# Side-chain swaps in a nanobody against a Clostridium acyl carrier-related protein

Target, the peptide maturation system acyl carrier-related protein from Clostridium: MKDKKIIREKLLDILSNKYKRNIDKKENIWDLNLLGKAIRMEPSDLLCFFFDIEKQFNITISEEDIVKGKIKTVNTITEVIYKQCI

Starting nanobody binder (both chains numbered sequentially): QVQLVESVGGLVQPGDSLRLSCAASGPEELLNRLAWFRQVPGKEREFVSHIYSVGITKYADSVEGRFTISRDSAKRTVYLQMNTLAPEDTAAYYCAALRKRTGNSSFLERVDSWGQGTLVTVSS

The two are predicted to dock like this:
Amino acid sequence: MKDKKIIREKLLDILSNKYKRNIDKKENIWDLNLLGKAIRMEPSDLLCFFFDIEKQFNITISEEDIVKGKIKTVNTITEVIYKQCI
Amino acid sequence: QVQLVESVGGLVQPGDSLRLSCAASGPEELLNRLAWFRQVPGKEREFVSHIYSVGITKYADSVEGRFTISRDSAKRTVYLQMNTLAPEDTAAYYCAALRKRTGNSSFLERVDSWGQGTLVTVSS
């Protein structure tokens, strides 16, 4: 729980500072699709965000997690990152 | 190349505490994942604890709650605080730098670099 909170906070900082998406005020939208109507990231932004995650967390996101659509919401991305950090 | 230098271990009594340190040097991208392992003579090296640079930690079941891994990024030093030591904790302790996880690799399979090791003896 504490470790996933650390990951989520860093993830939200990236979204706010680089992608100008301030979603830390509404926890209920952390399960919403980043490309969806509430958050409205462009596909190109999501691709850049994916590489930012790999770089800033120094991880390699598995092909399985990509193919299974896990790079979709703040919460699913947090789980993916956590798996690669342990 | 990553270089890892452990502090001097020691001889302690059951119930005592001891703190190990490991000075790490090398390219920063290779120092994100630091770990402690231990080896009892005649046995394989076993995972003790791991810390990832953002503060995420993992412990072997046998030491969780008693041992704490931490790091000082400014000094590039990782620490292992060992509390409530018991004779079964007697071992050579090794600092290690780990590669990124690929697939379901174990901590041991991911070791890129080892320190020389330091002996911790808990009297029986």
């Amino acid at each position: 729980m504490k470790d996933k909170k650390i990951i989520r906070e860093k993830l939200l900082d990236i979204l706010s500072n680089k992608y100008k998406r301030n979603i830390d005020k509404k926890e209920n939208i952390w399960d919403l699709n980043l490309l969806g109507k509430a958050i409205r990231m462009e596909p190109s932004d999501l691709l850049c965000f994916f590489f930012d995650i790999e770089k800033q967390f120094n991880i390699t996101i598995s092909e399985e997690d990509i193919v299974k659509g896990k790079i979709k919401t703040v919460n699913t991305i947090t789980e993916v990152i956590y798996k690669q950090c342990i | 190349q990553v270089q890892l230098v452990e502090s001097v271990g020691g001889l302690v009594q059951p119930g005592d505490s001891l703190r190990l340190s490991c000075a790490a040097s090398g390219p920063e991208e290779l120092l994100n994942r630091l770990a402690w392992f231990r080896q009892v003579p005649g046995k394989e090296r076993e995972f003790v604890s791991h810390i990832y640079s953002v503060g995420i930690t993992k412990y072997a079941d046998s030491v969780e709650g008693r041992f704490t891994i931490s790091r000082d990024s400014a000094k590039r030093t990782v620490y292992l605080q060992m509390n409530t030591l018991a004779p079964e904790d007697t071992a050579a302790y090794y600092c290690a730098a780990l590669r990124k996880r690929t697939g379901n690799s174990s901590f041991l399979e991911r070791v890129d670099s080892w320190g020389q090791g330091t002996l911790v003896t808990v009297s029986s």

All structures and outcomes here are computational, decided by prediction rather than by an assay.

## p.Arg33His, p.Gly55Ser and p.Ile56Thr

Binder Arg33 (CDR1) hydrogen-bonds to the target's Asn58 backbone. In CDR2, Gly55 grazes target Asp3 and Ile6, while Ile56 rests against Asp3, Ile7 and Cys85. For these swaps, the predicted binding verdict is unfavorable. The variant cannot be placed reliably; shortening Arg33 or making position 56 polar could be responsible.

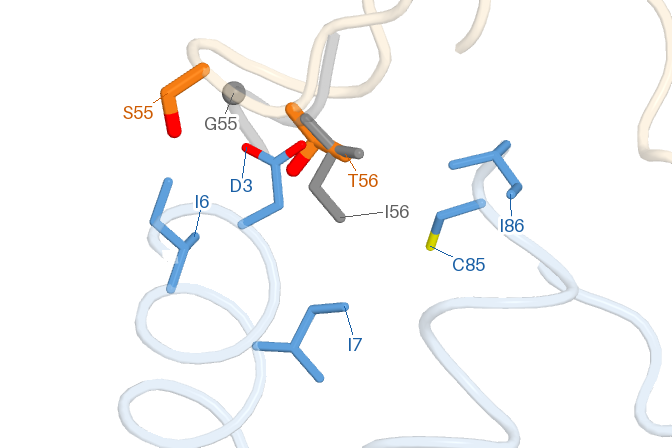
p.Ile56Thr and p.Gly55Ser overlaid on the baseline pose near target Asp3, Ile6 and Ile7, with old side chains gray, new ones orange and target residues blue. The close-ups each come from a single predicted structure, whose polar contacts are dashed; only those that persist from model to model count as bonds in the text.

## p.Lys100Asp and p.Arg101Asp

In CDR3, binder Lys100 hydrogen-bonds to target Asn58 and touches Ile59, while Arg101 bonds to the target's Lys83 backbone. With both swaps, binding would probably be compromised. No dependable pose emerges, perhaps because short, acidic aspartates cannot donate hydrogen bonds.

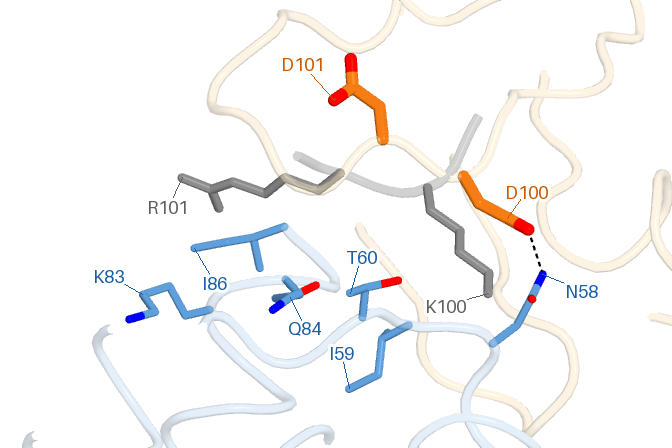
p.Lys100Asp and p.Arg101Asp near target Asn58, Ile59 and Lys83.

## p.Tyr52Phe, p.Val54Ile and p.Thr102Gly

Binder Tyr52 (CDR2) hydrogen-bonds to the target backbone at Phe57 and Asn58 and lies against Phe57 and Cys85. Binder Val54 touches target Lys10; Thr102 has no consistent partner. Predicted binding trails the baseline's. The pose is uncertain, and the swaps' effects cannot be separated.

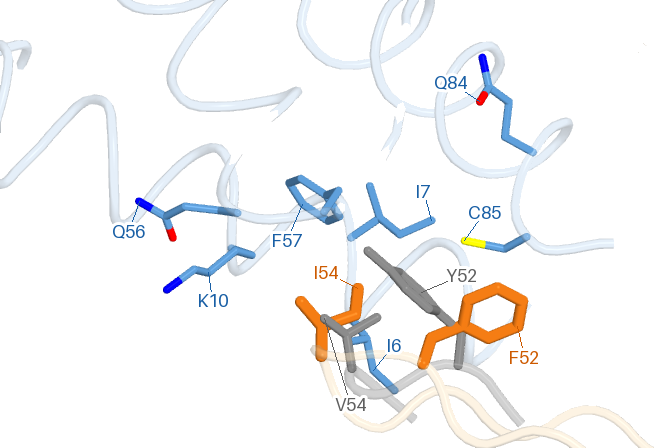
p.Tyr52Phe and p.Val54Ile near target Lys10, Phe57 and Cys85.

## p.Val54Ile, p.Phe107Tyr and p.Glu109Asp

Binder Val54 meets target Lys10, Phe107 (CDR3) meets target Ile86, and Glu109 makes no lasting contact. The computed verdict is favorable, and this variant becomes the baseline.

Ile54 now rests on target Phe57, while binder Tyr52 loses its packing there and its bond to Asn58. Tyr107 keeps target Ile86, joined by binder His50 and Lys58; Asp109 stays free. Better covering of hydrophobic target residues may explain the gain, though no swap is isolated.

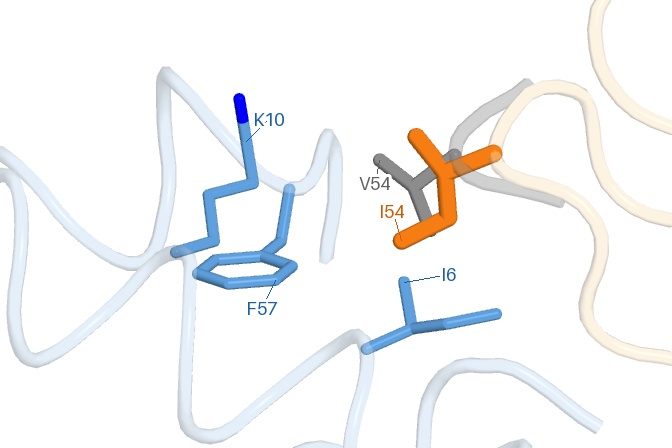
p.Val54Ile near target Ile6, Lys10 and Phe57.

## p.Arg101Asn

Binder Arg101 hydrogen-bonds to the target's Lys83 backbone. This swap would probably weaken binding. Asn101 touches target Gln84 instead, suggesting that a long, positive side chain better suits the exposed carbonyls at this helix end.

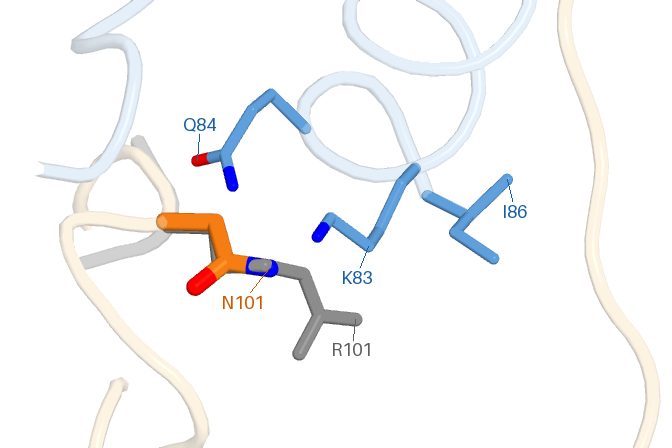
p.Arg101Asn near target Lys83 and Gln84.

## p.Gly55Leu and p.Thr57Ile

Binder Gly55 skims target Asp3, to which binder Thr57 hydrogen-bonds through its backbone. Modelled binding falls far behind the baseline's. The placement is unreliable; added hydrophobic bulk may crowd the acidic Asp3 or distort CDR2.

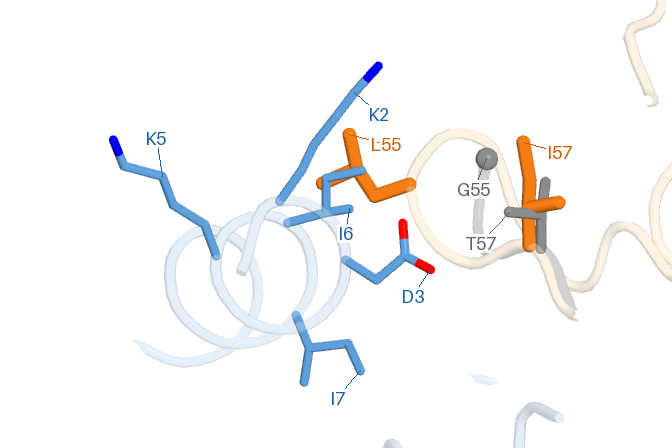
p.Gly55Leu and p.Thr57Ile overlaid on the baseline pose near target Asp3 and Ile6.

## p.Asn32Gln, p.His50Asn and p.Arg101Gly

Binder Asn32 brushes target Asn58, His50 lies against target Ile86, and Arg101 bonds to the target's Lys83 backbone. The predicted verdict is strongly unfavorable. No pose is well supported, and losing the side chain at 101 is one plausible cause.

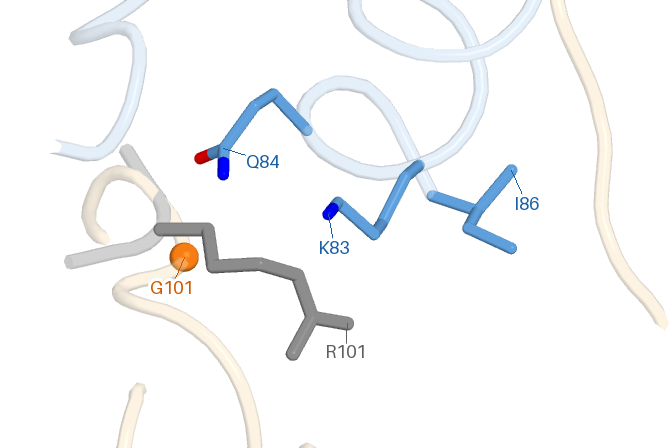
p.Arg101Gly near target Lys83, Gln84 and Ile86.

## p.Tyr52Phe and p.Lys58Tyr

Binder Tyr52 bonds to the target's Phe57 backbone and touches Cys85; binder Lys58 flanks target Ile86. Together, these swaps would probably compromise binding severely. The complex is poorly defined. Phenylalanine keeps the bulk without the hydroxyl, and a ring at 58 may crowd Ile86, but neither explanation is tested alone.

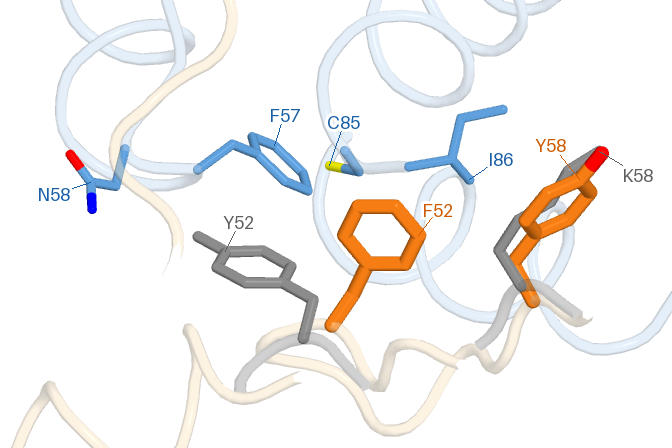
p.Lys58Tyr and p.Tyr52Phe overlaid on the baseline pose near target Phe57, Cys85 and Ile86.

## p.Arg33Tyr and p.Arg110Ser

Binder Arg33 and Arg110 (CDR3) hydrogen-bond to the target backbone at Asn58 and Ile86, respectively. Predicted binding trails the baseline's by a wide margin. No trustworthy pose remains, possibly because neither replacement offers arginine's flexible reach and positive charge to backbone oxygens.

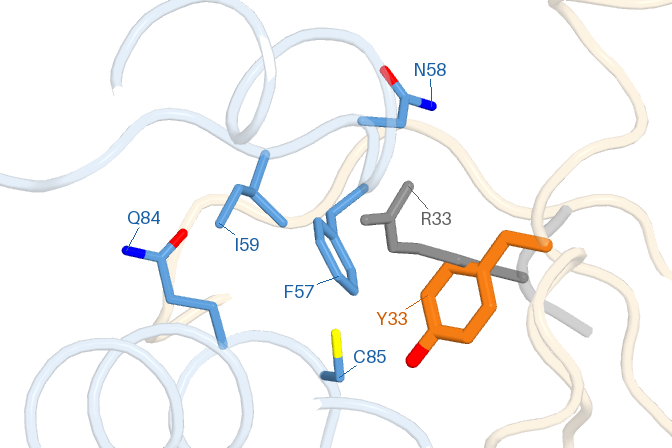
p.Arg33Tyr near target Asn58 and Ile59.

## p.Ile56Val and p.Lys100Ser

Binder Ile56 nestles among target Asp3, Ile7, Tyr82 and Cys85; Lys100 touches target Ile59 and hydrogen-bonds to Thr60. The computed verdict is unfavorable.

Val56 loses Ile7, and Ser100 has no regular partner. Binder Arg33 gains a bond to the target's Gln84 backbone and Arg101 leans on Lys83, but these apparently do not offset the shorter side chains.

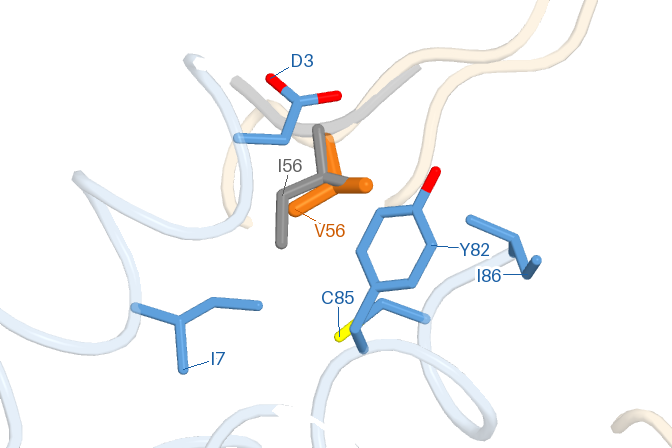
p.Ile56Val near target Asp3, Ile7, Tyr82 and Cys85.

## p.Arg33Leu and p.Tyr52Asp

Binder Arg33 and Tyr52 bond to the target backbone at Asn58 and Phe57, respectively, and Tyr52 also touches Cys85. These swaps would probably impair binding greatly. The docking is uncertain; leucine's side chain cannot hydrogen-bond, and aspartate may be repelled by nearby carbonyls.

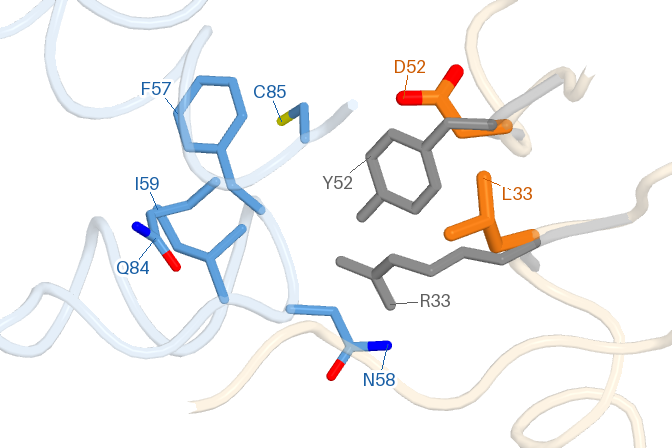
p.Tyr52Asp and p.Arg33Leu overlaid on the baseline pose near target Phe57, Asn58 and Cys85.

## p.Tyr52Trp

Binder Tyr52 bonds to the target's Phe57 backbone and abuts Cys85. With tryptophan, modelled binding falls short of the baseline's.

Trp52 keeps both contacts and also presses against target Phe57, Ile59 and Gln84. Binder Arg33 engages target Asn58 more fully, and binder Lys58 forms a salt bridge with Asp3. However, binder His50 loses target Ile86, Ile56 loses Tyr82, and Thr57 loses its backbone bond to Asp3. The larger ring seems to displace its neighbors.

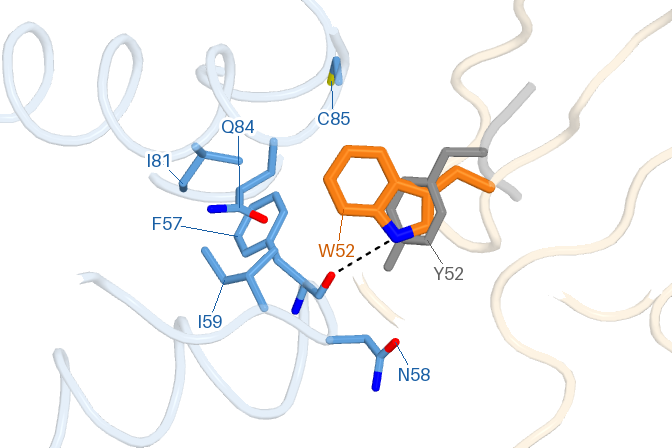
p.Tyr52Trp near target Phe57, Ile59, Gln84 and Cys85.

## p.Arg101Asn and p.Tyr107His

Binder Arg101 bonds to the target's Lys83 backbone, and Tyr107 covers target Ile86. The predicted verdict is unfavorable. Asn101 keeps the Lys83 bond here, while His107 trades packing for a bond to the Ile86 backbone. Hydrogen bonds alone apparently do not make up for the lost charge or hydrophobic cover.

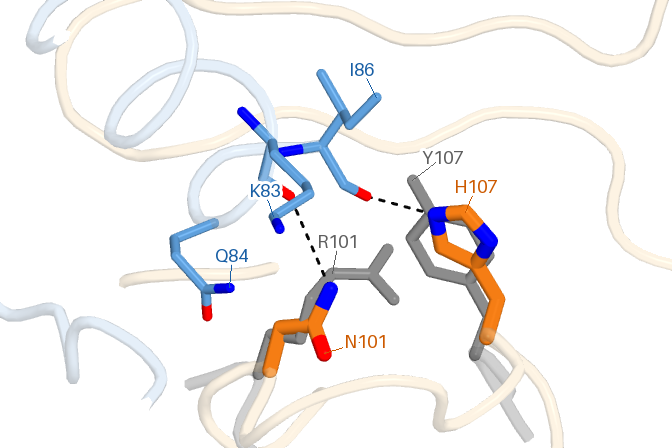
p.Arg101Asn and p.Tyr107His near target Lys83 and Ile86.

## p.Thr57Asn, p.Arg101Tyr and p.Arg110Leu

Binder Thr57 bonds through its backbone to target Asp3, while Arg101 and Arg110 reach the target backbone at Lys83 and Ile86. Binding would probably suffer greatly from these swaps. The variant has no settled placement, perhaps because the end of the target chain loses its positive partners.

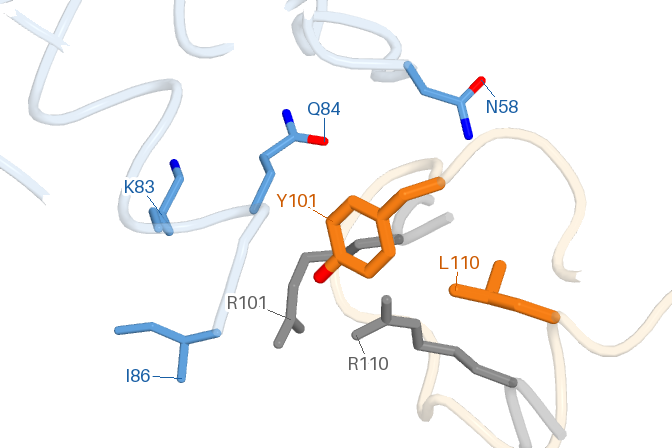
p.Arg101Tyr and p.Arg110Leu near target Lys83 and Ile86.

## p.Tyr52Val

Binder Tyr52 bonds to the target's Phe57 backbone and contacts Cys85. With valine, predicted binding surpasses the baseline's, and the swap is carried forward.

Val52 only grazes Cys85, yet binder Asn32 and Lys100 now settle against target Asn58. Removing the ring may let the surrounding loops fit better, outweighing the lost hydrogen bond.

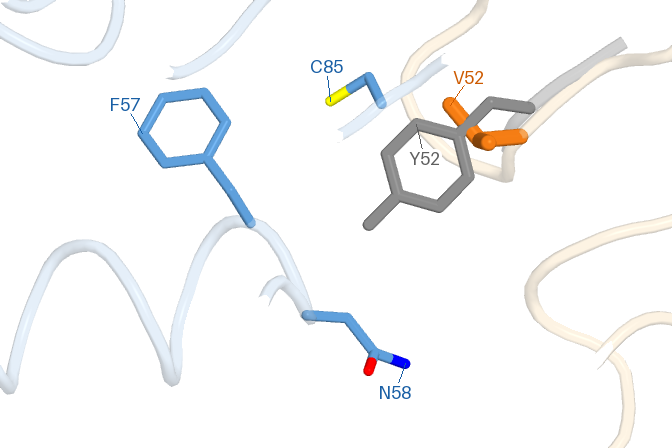
p.Tyr52Val near target Phe57, Asn58 and Cys85.

## p.Arg33Asn and p.Arg101Tyr

Binder Arg33 lies against target Asn58, bonding to its backbone and side chain. Arg101 bonds to the target's Lys83 backbone and touches Gln84. The computed verdict is strongly unfavorable. No credible pose is found, consistent with a preference for long, basic side chains at one or both positions.

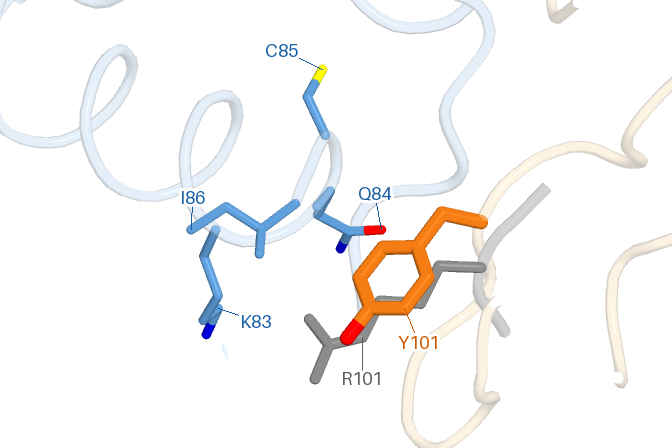
p.Arg101Tyr near target Lys83 and Gln84.

## p.Val52Asn and p.Arg101Lys

Binder Val52 lightly touches target Cys85; Arg101 bonds to the target's Lys83 backbone and touches Gln84. These swaps would probably improve binding greatly, and both enter the baseline.

Asn52 still just brushes Cys85. Lys101 keeps the Lys83 bond and adds one from its own backbone to Gln84, while binder Ile56 gains target Ile6. Slimmer lysine may sit closer while retaining the charge, although the credit cannot be divided between the swaps.

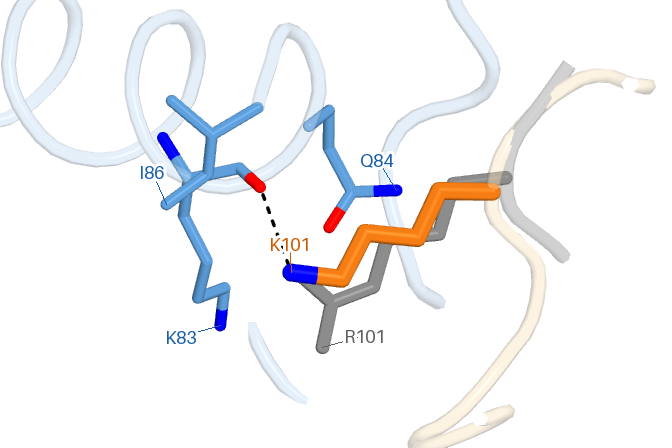
p.Arg101Lys near target Lys83 and Gln84.

## p.His50Trp, p.Lys101His and p.Arg110Leu

Binder His50 touches target Ile86, Lys101 bonds to target Lys83 and Gln84, and Arg110 bonds to the Ile86 backbone. Modelled binding lags far behind the baseline's. The pose cannot be trusted; crowding by tryptophan and loss of positive charge are both possible causes.

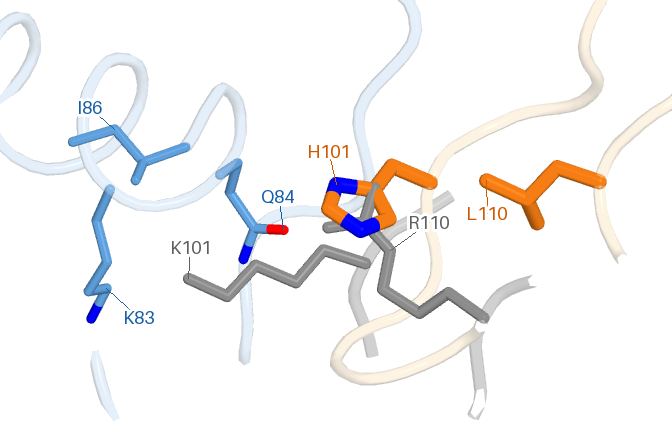
p.Lys101His and p.Arg110Leu near target Lys83, Gln84 and Ile86.

## p.Asn32Ser, p.Asn52Glu and p.Ile56Leu

Binder Asn32 touches and hydrogen-bonds to target Asn58, Asn52 skims target Cys85, and Ile56 contacts target Asp3, Ile6, Ile7, Tyr82 and Cys85. The predicted verdict is strongly unfavorable.

Ser32 keeps only the hydrogen bond, Glu52 finds no stable partner, and Leu56 loses Tyr82. Binder Ile54 gains target Lys10, but Arg33 loses its bond to the Asn58 side chain and His50 loses Ile86. Altered shapes and an unpaired negative charge may together loosen the interface.

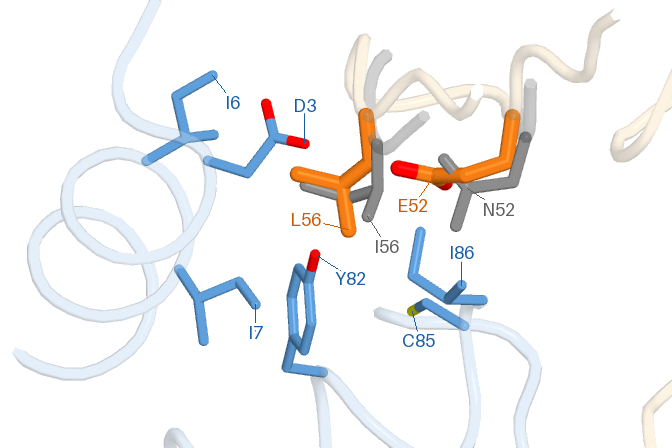
p.Ile56Leu and p.Asn52Glu near target Ile7, Tyr82 and Cys85.

## Final design and target preferences

The best design carries p.Tyr52Asn, p.Val54Ile, p.Arg101Lys, p.Phe107Tyr and p.Glu109Asp. It is predicted to bind far better than the starting nanobody, with a confidently modelled interface.

Final sequence: QVQLVESVGGLVQPGDSLRLSCAASGPEELLNRLAWFRQVPGKEREFVSHINSIGITKYADSVEGRFTISRDSAKRTVYLQMNTLAPEDTAAYYCAALRKKTGNSSYLDRVDSWGQGTLVTVSS

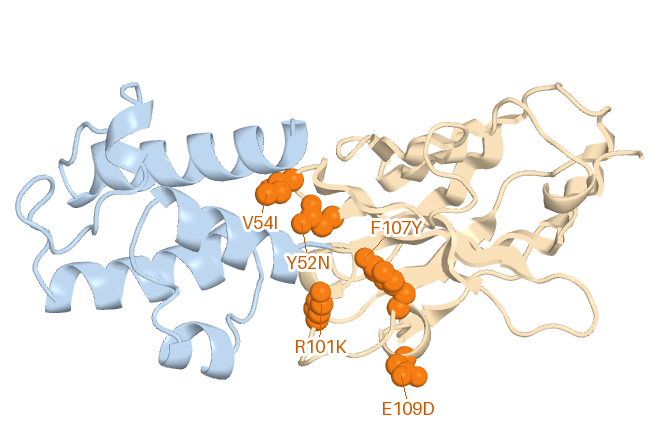
The final complex, with the target pale blue, the binder pale orange and side chains that differ from the start as orange spheres.

The predictions favor hydrophobic packing bordered by hydrogen bonds, many to the target's backbone. Binder Ile56 fills the patch around target Ile6, Ile7, Tyr82 and Cys85, Ile54 covers target Phe57, and Thr57 bonds to target Asp3. Binder His50, Lys58 and aromatic Tyr107 surround target Ile86.

Long, basic binder side chains suit the polar contacts: Arg33 at target Asn58, Lys101 at Lys83 and Gln84, and Arg110 at Ile86. Binder Asn32 and Lys100 complete the hold on target Asn58 and Ile59. Binder position 52 does best with a compact, uncharged residue, even though it touches little.

The predictions disfavor tryptophan at binder position 52 and asparagine at 101. Less certainly, because these swaps come only in combinations, they argue against acids at 52, 100 or 101, added bulk at 50 or 55, and replacing Arg33, Ile56 or Arg110.